# Minibinder edits against the terminase small subunit

The target was the terminase small subunit.

Target sequence: MATPAQIAEVRANTQEYVNVAPYTDEYISGLIDSYGITEAEHKIWIAKRNTVANLVDISEGGSSRKNSQLFEAYNKIVASYEDDGTSPSGRRAPRTRAIERA

Starting binder sequence: SLKEEIRKVIREVKELLKELKRRIEELARERPEKARPVKILRILLEKFENIHKSLKEEFKEANSEEKLMMVFEMLMWLKELIEDLLRHINN

Computed backbone of the complex, before any changes:
């Protein structure tokens, strides 16, 4: 079970400050327990990028533009975890649908 | 007027970006163990600065009320993003 301090660290580094779905304390704790803090953060940023990508696909006008800007920012953040070598386990095969998990 | 409101928000975002930059660099100096949070904040700062610059150019080129409203909405959105980030850095 991850400690409250570990959960708070992940929340600060992923900008998910509120204990609500999908990034509940229980969910974040499970990621930390399974993968450690850094990879938990990496997976959360990937999930956030994927959410915004879907929103770009289904939104229009100003909302689509806002979502596209967020996608670009999140993509750079995801890349920063990969450039540091912090997610070597996340680079197996072409990621058609296997964005996370085993 | 809408143009006056846009000019005001452009200035507000500029000052918020300056404050965000100062806080990130202060965090980097005072808490070297927080390298990852600082890296993420710098990525966000650079993106926000680029959006602000783009919106200033769009404001200069805007030739319709519709375009002006889009610029204003984007600026208010950017302002909220920066303000939220600053609140959480400060805690």
């Amino acid at each position: 079970m991850a400690t409250p301090a570990q959960i708070a660290e992940v929340r600060a580094n992923t900008q998910e400050y509120v204990n609500v779905a999908p990034y509940t304390d229980e969910y974040i704790s499970g990621l930390i327990d399974s993968y450690g803090i850094t990879e938990a953060e990496h997976k959360i940023w990937i999930a956030k990028r994927n959410t915004v990508a879907n929103l770009v696909d289904i939104s229009e006008g100003g909302s689509s533009r806002k979502n596209s800007q967020l996608f670009e920012a999140y993509n750079k953040i995801v890349a920063s975890y990969e450039d540091d070598g912090t997610s070597p386990s996340g680079r197996r095969a072409p990621r058609t649908r296997a964005i996370e998990r085993a | 007027s809408l143009k006056e409101e846009i000019r005001k928000v452009i200035r507000e975002v500029k000052e918020l970006l300056k404050e965000l930059k100062r806080r990130i660099e202060e965090l980097a100096r005072e808490r070297p163990e927080k390298a990852r949070p600082v890296k993420i904040l710098r990525i966000l700062l650079e993106k926000f600065e680029n959006i602000h610059k783009s919106l200033k150019e769009e404001f200069k080129e805007a030739n319709s009320e519709e375009k002006l409203m889009m610029v204003f909405e984007m600026l208010m959105w950017l302002k909220e993003l920066i303000e939220d980030l600053l609140r959480h850095i400060n805690n």

All structures and binding effects here came from a structure prediction model, so they are plausible estimates rather than measurements.

## Binder helix 2 along the target's Gln69 to Asp84

K39T+I51Q made predicted binding much weaker than in the starting design, the initial parent sequence. Binder Lys39 had formed a salt bridge with target Asp84 and rested against Ser80, while binder Ile51 had packed against target Gln69. The edits removed a positive charge and a hydrophobic side chain together. The model could not place this design reliably, and neither edit could be singled out.

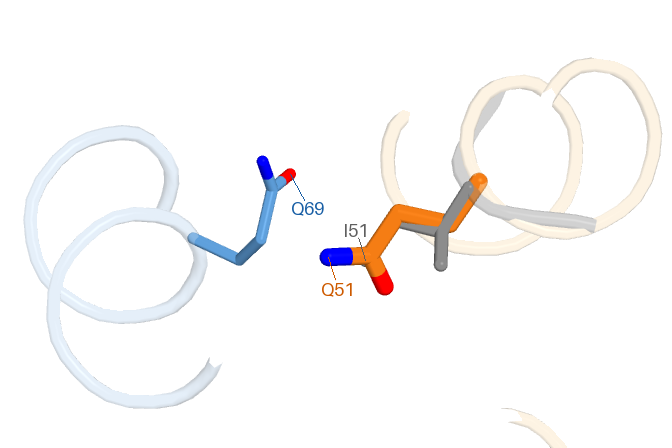
I51Q near target Gln69, with the variant laid onto the parent's pose, the old side chain in gray, the new one in orange and the target residue in blue. These views use one predicted model apiece and draw its polar contacts as dashes; the discussion ignores those that don't recur across predictions.

I51V alone lowered predicted affinity. Valine kept the branched, hydrophobic character of binder Ile51 but was a carbon smaller. Position 51 had faced target Gln69, but the new binding arrangement was too uncertain for contacts to explain the decline.

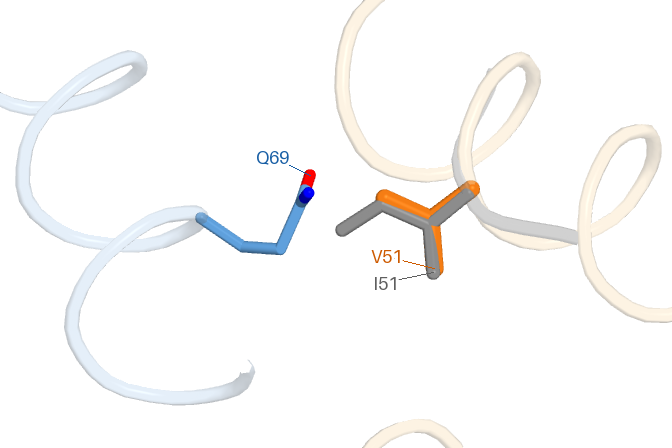
I51V beside target Gln69, with the variant superimposed on the parent's pose.

With K47N+M70Q, the binder was predicted to bind much more tightly. Binder Lys47 had contacted target Gln69 and Ala73, hydrogen bonding to the former, and had formed a salt bridge with Glu72. The shorter, neutral Asn47 lay against target Ala73 and Lys76 and hydrogen bonded to that lysine, which may have suited an amide better than another positive charge. On binder helix 3, Met70 had touched target Gly62, whereas Gln70 found no lasting partner. Binder Arg36 also gained a hydrogen bond to the backbone of target Ser80. The edits' separate contributions were unknown, and both were carried forward in the parent sequence.

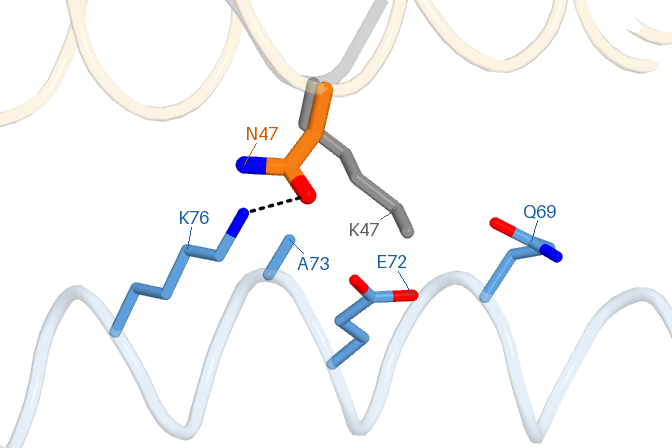
K47N among target Gln69, Glu72, Ala73 and Lys76.

R36K+I43R was computed to be strongly unfavorable. Binder Arg36 had hydrogen bonded to target Ser80, leaned on Tyr81 and paired with Asp84, and binder Ile43 had covered target Lys76 and Ile77. No dependable complex emerged. Lysine may have been a poor substitute for arginine's flat guanidinium group, or Arg43 may have replaced hydrophobic packing with an unwelcome charge beside target Lys76.

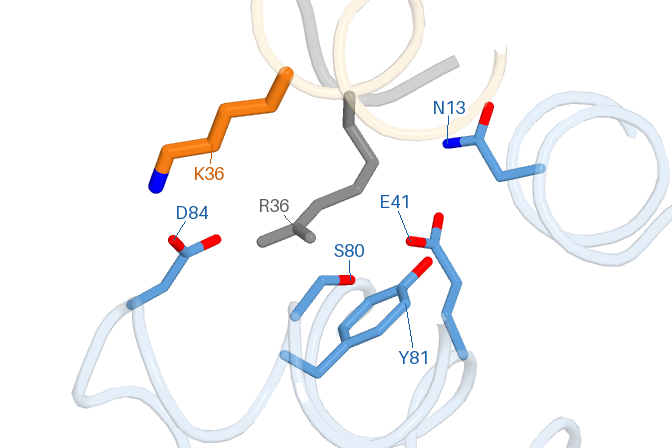
R36K, overlaid on the parent's pose, with target Asn13, Glu41, Ser80, Tyr81 and Asp84.

## The target's Arg65 to Lys76 stretch and Tyr17 loop

By the model, S54E+W77E left the binder far less likely to bind. Binder Ser54 had only grazed target Arg65, but binder Trp77 had spread its ring across target Lys66, Gln69 and Leu70. Although both glutamates were introduced near positive target residues, the model found no convincing placement. Loss of the broad aromatic surface was a plausible cause, though this pair did not isolate it.

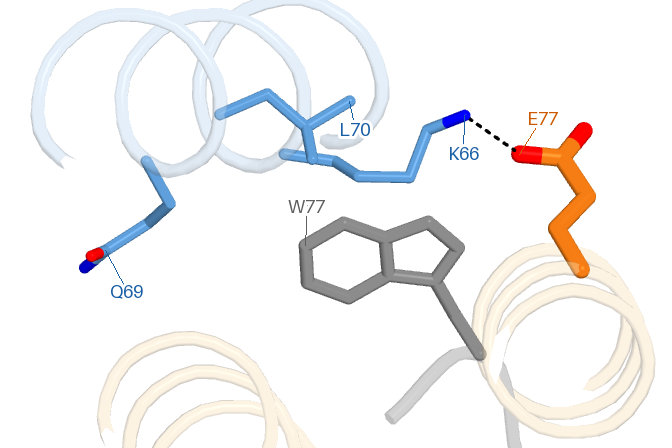
W77E with target Lys66, Gln69 and Leu70.

Predicted affinity fell sharply with H88Y+N91W, at the binder's C-terminal end. Tyr88 kept the histidine's contact with target Tyr17 and added Val18. Trp91 also reached target Tyr17, where Asn91 had made no consistent contact. Elsewhere, binder Arg36 lost its hydrogen bond to the target Ser80 backbone, and binder Lys39 and Asn47 stopped packing against target Ser80 and Lys76, respectively. The larger rings may have engaged the loop at the expense of helix 2's fit.

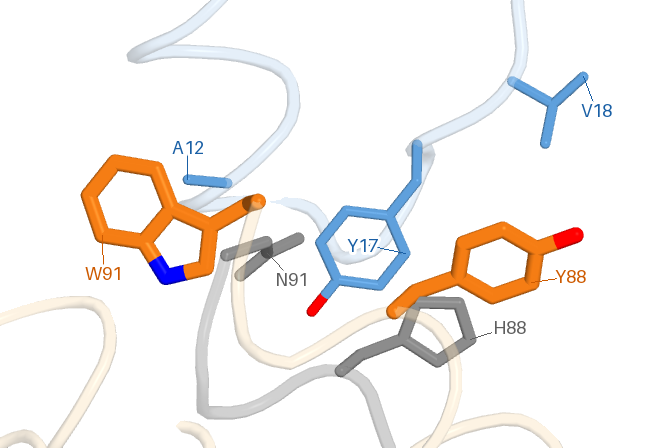
H88Y+N91W near target Ala12, Tyr17 and Val18.

The N47Y design was predicted to bind much more weakly. Binder Tyr47 rested on target Gln69 and Ala73, giving up the asparagine's packing and hydrogen bond with Lys76. Binder Trp77 also lost touch with target Leu70, suggesting that a bulky ring at position 47 disturbed the neighboring fit.

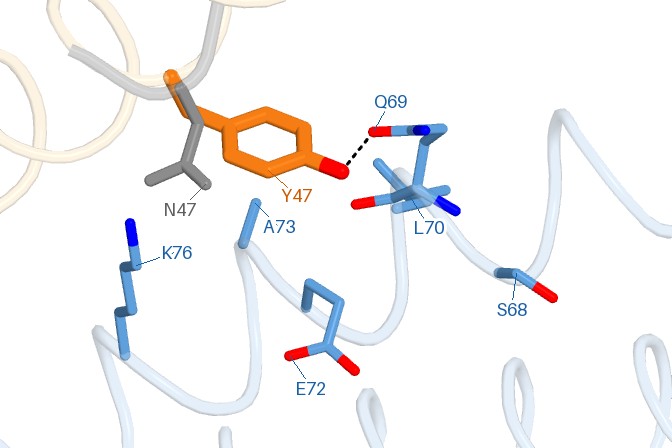
N47Y with target Gln69, Leu70, Glu72, Ala73 and Lys76.

N47D+L55V gave far lower predicted affinity. Binder Asp47 stayed against target Ala73 and formed a salt bridge with Lys76, but no longer packed against that lysine. Binder position 55 only brushed target Arg65 with either side chain. At target Ser80, the backbone hydrogen bond from binder Arg36 and the contact from binder Lys39 disappeared. Whichever edit was responsible, a new charge pair did not guarantee a better design.

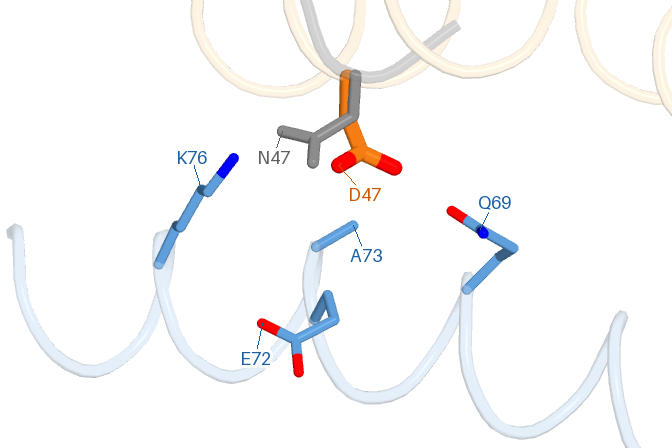
N47D beside target Gln69, Glu72, Ala73 and Lys76.

For E58N, the computed effect was highly unfavorable. Binder Glu58 had formed a salt bridge with target Arg65, which a shorter, uncharged asparagine could not reproduce. The new complex was too uncertain to interpret, but this single edit suggested that the charge pair helped secure that end of helix 2.

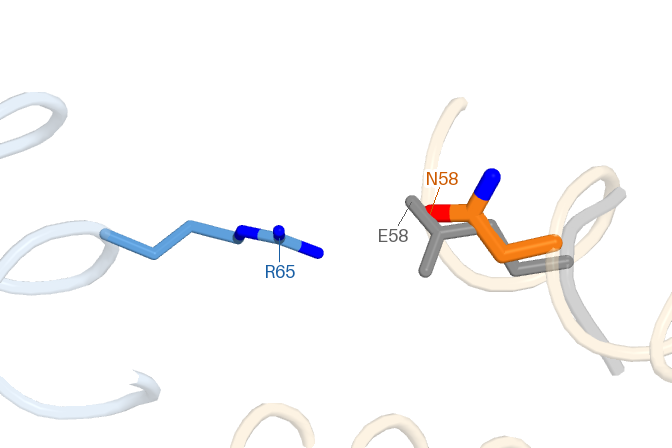
E58N and target Arg65.

## Binder helix 2 from position 37 to position 58

P37K strengthened predicted binding. Binder Pro37 had sat against target Asn13, whereas Lys37 only skimmed Ala12 and Asn13. Binder Arg36 gained contact with target Asn13 while losing its hydrogen bonds to Ser80, and binder Asn91 settled against target Tyr17. The lysine's own contacts did not explain the gain, though replacing proline may have relaxed the helix. P37K joined K47N and M70Q in the parent sequence.

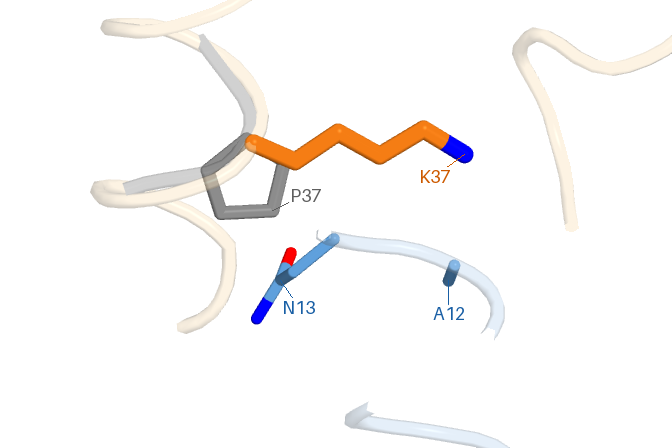
P37K near target Ala12 and Asn13.

The model judged K39R+E58M much less likely to bind than this parent sequence. Binder Arg39 touched target Ser80 but lacked the lysine's salt bridge to Asp84, despite keeping the charge. Binder Met58 lay against target Arg65 without the glutamate's charge pairing. Packing was also lost elsewhere, including binder Ile40 on target Tyr81 and binder Trp77 on target Gln69. A new salt bridge from binder Arg36 to target Glu41 evidently did not compensate.

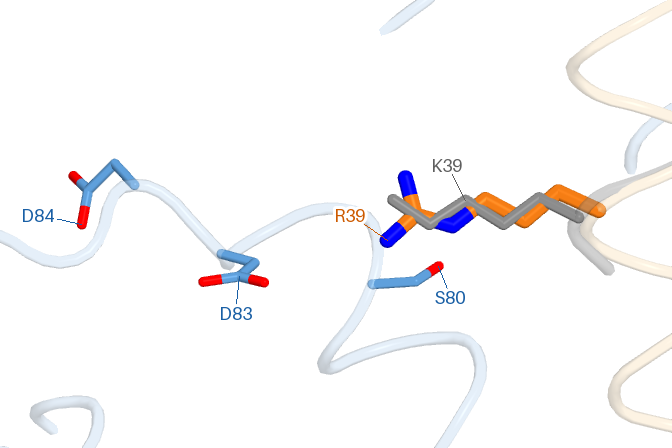
K39R with target Ser80, Asp83 and Asp84.

N47Y+I51V weakened predicted binding greatly. Binder Tyr47 again left target Lys76, this time lying across Gln69, Glu72 and Ala73, while binder Val51 retained the contact with target Gln69. The salt bridges from binder Glu58 to target Arg65 and from binder Glu73 to target Lys66 both broke. The outcome resembled that of N47Y alone.

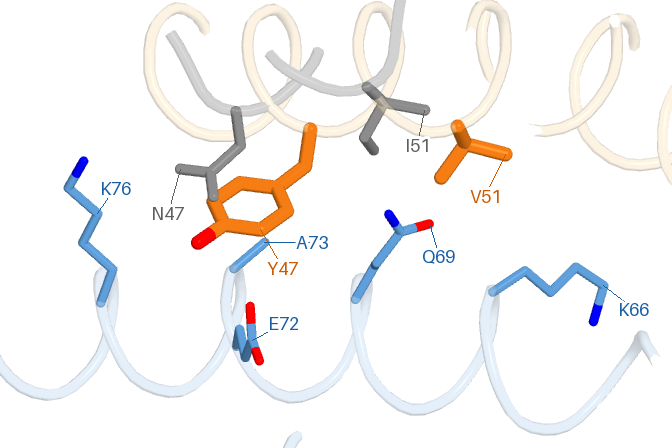
N47Y+I51V among target Lys66, Gln69, Glu72, Ala73 and Lys76.

I51V by itself left predicted affinity about unchanged, and the parent sequence kept Ile51. Valine packed against target Gln69 as isoleucine had, pointing to tyrosine as the main liability in the preceding pair. Since I51V had been unfavorable in the starting design, tolerance of the smaller residue appeared to depend on the rest of the binder.

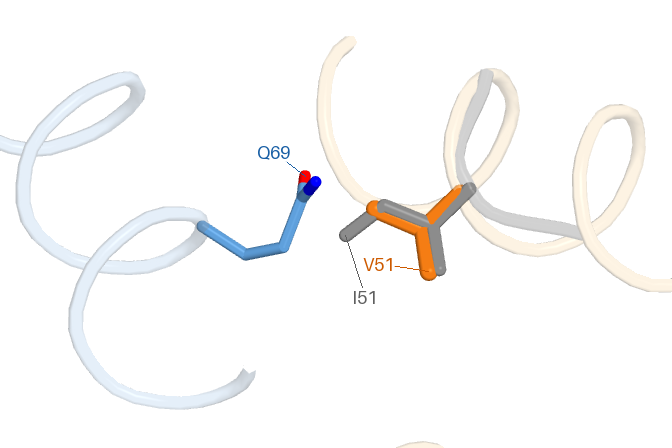
I51V next to target Gln69.

## Packing around target Leu70, Ala73 and Ile77

K37I+L44I was predicted to bind more weakly. Binder Ile37 made fuller contact with target Asn13 than lysine had, and binder Ile44 kept the leucine's contact with target Ile77. However, binder Asn47 left target Lys76 to hydrogen bond with the Gln69 backbone, and binder Trp77 came away from target Gln69. Isoleucine branches close to the backbone, so either edit could have shifted how helix 2 sat.

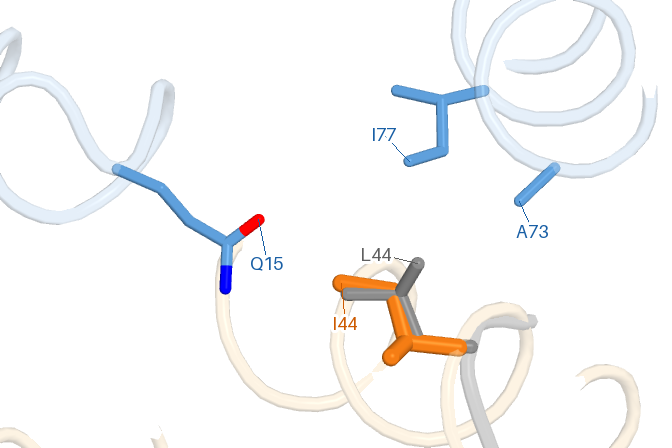
L44I with target Gln15, Ala73 and Ile77.

W77K brought a large drop in predicted affinity. Where binder Trp77 had covered target Lys66, Gln69 and Leu70, lysine made no persistent contact. Binder Asn47 lost target Lys76 and binder Lys39 lost its salt bridge to target Asp84, although some new contacts appeared, such as binder Leu44 with target Tyr74. Together with the design containing W77E, this suggested a need for a large hydrophobic surface that neither charged residue supplied.

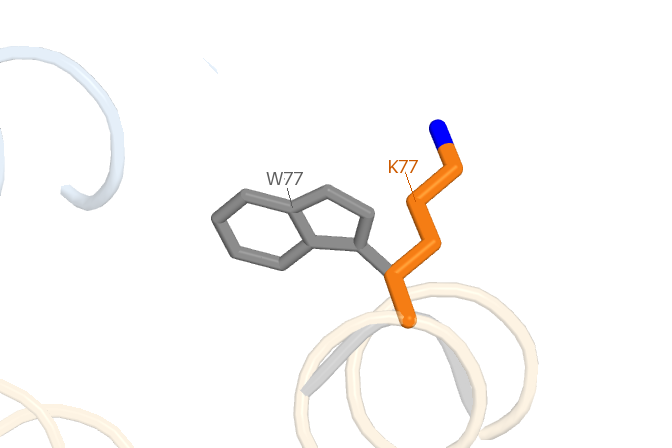
W77K, with the parent binder laid onto the new pose and no target residue near enough to draw.

Predicted binding was essentially the same with L41Y+N47I, and neither edit was kept. Binder position 41 remained peripheral, with leucine grazing target Gln15 and tyrosine grazing Gln15 and Tyr17. Binder Ile47 packed against target Ala73 and Lys76 without the asparagine's hydrogen bond. A compact, neutral fit may therefore have mattered more than that bond, although compensation by binder Tyr41 could not be excluded.

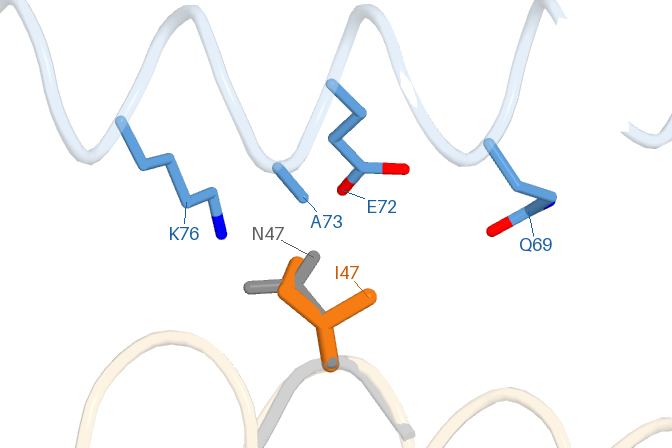
N47I among target Gln69, Glu72, Ala73 and Lys76.

I40M+H88Y was computed to be roughly neutral and was not carried forward. Binder Met40 kept the isoleucine's contacts with target Asn13, Trp45 and Ile77 but exchanged Tyr81 for Gln15. Binder Tyr88 stayed against target Tyr17 and added a hydrogen bond to it through its own backbone. Tyrosine was thus tolerated here, hinting that Trp91 had been the difficulty in H88Y+N91W, though the designs also differed elsewhere.

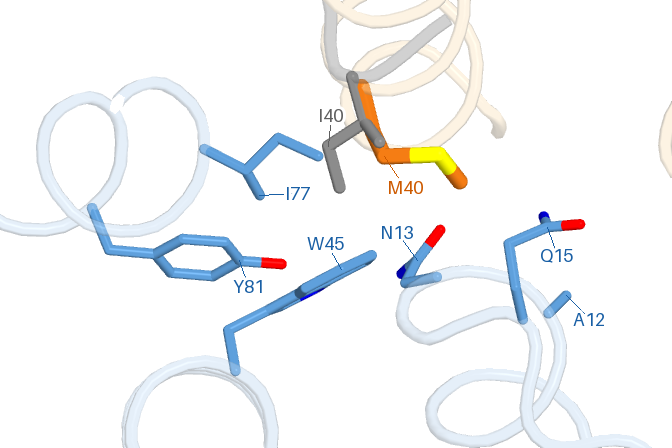
I40M surrounded by target Ala12, Asn13, Gln15, Trp45, Ile77 and Tyr81.

## The interface as a whole

The best design carried P37K+K47N+M70Q. It had a confidently modelled interface and was predicted to bind much more tightly than the starting design.

Its sequence: SLKEEIRKVIREVKELLKELKRRIEELARERPEKARKVKILRILLENFENIHKSLKEEFKEANSEEKLMQVFEMLMWLKELIEDLLRHINN

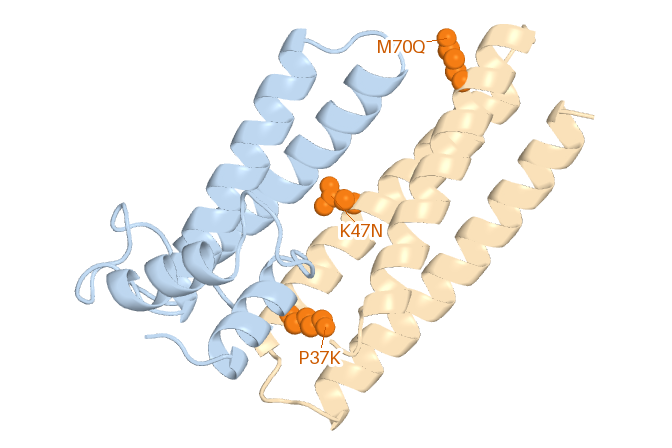
The complex with P37K+K47N+M70Q, showing the target in pale blue, the binder in pale orange and the edited side chains as orange spheres.

The predictions favored a hydrophobic center flanked by charge pairs. On binder helix 2, Ile40, Ile43 and Leu44 gathered around target Ile77, and Ile51 met target Gln69, where valine served only in the improved background. Binder position 47 did best with a compact, neutral side chain against target Ala73 and Lys76, either asparagine or, alongside L41Y, isoleucine. On helix 3, the model favored the large ring of Trp77 over target Lys66, Gln69 and Leu70, with binder Met74 packed nearby.

At one end, binder Arg36 and Lys39 supplied positive charge to target Asp84. At the other, binder Glu58 and Glu73 supplied negative charge to target Arg65 and Lys66. Binder His88 and Asn91 sufficed at the target's Tyr17 loop, and lysine was preferred to proline at binder position 37.

Single edits argued against tyrosine at binder position 47, lysine at 77 and loss of the acid at 58. Paired edits, less conclusively, argued against charge at 43 or 47, replacing Arg36 or Lys39, and enlarging both 88 and 91. Added contacts generally did not raise predicted affinity when the central packing or flanking salt bridges were lost in exchange.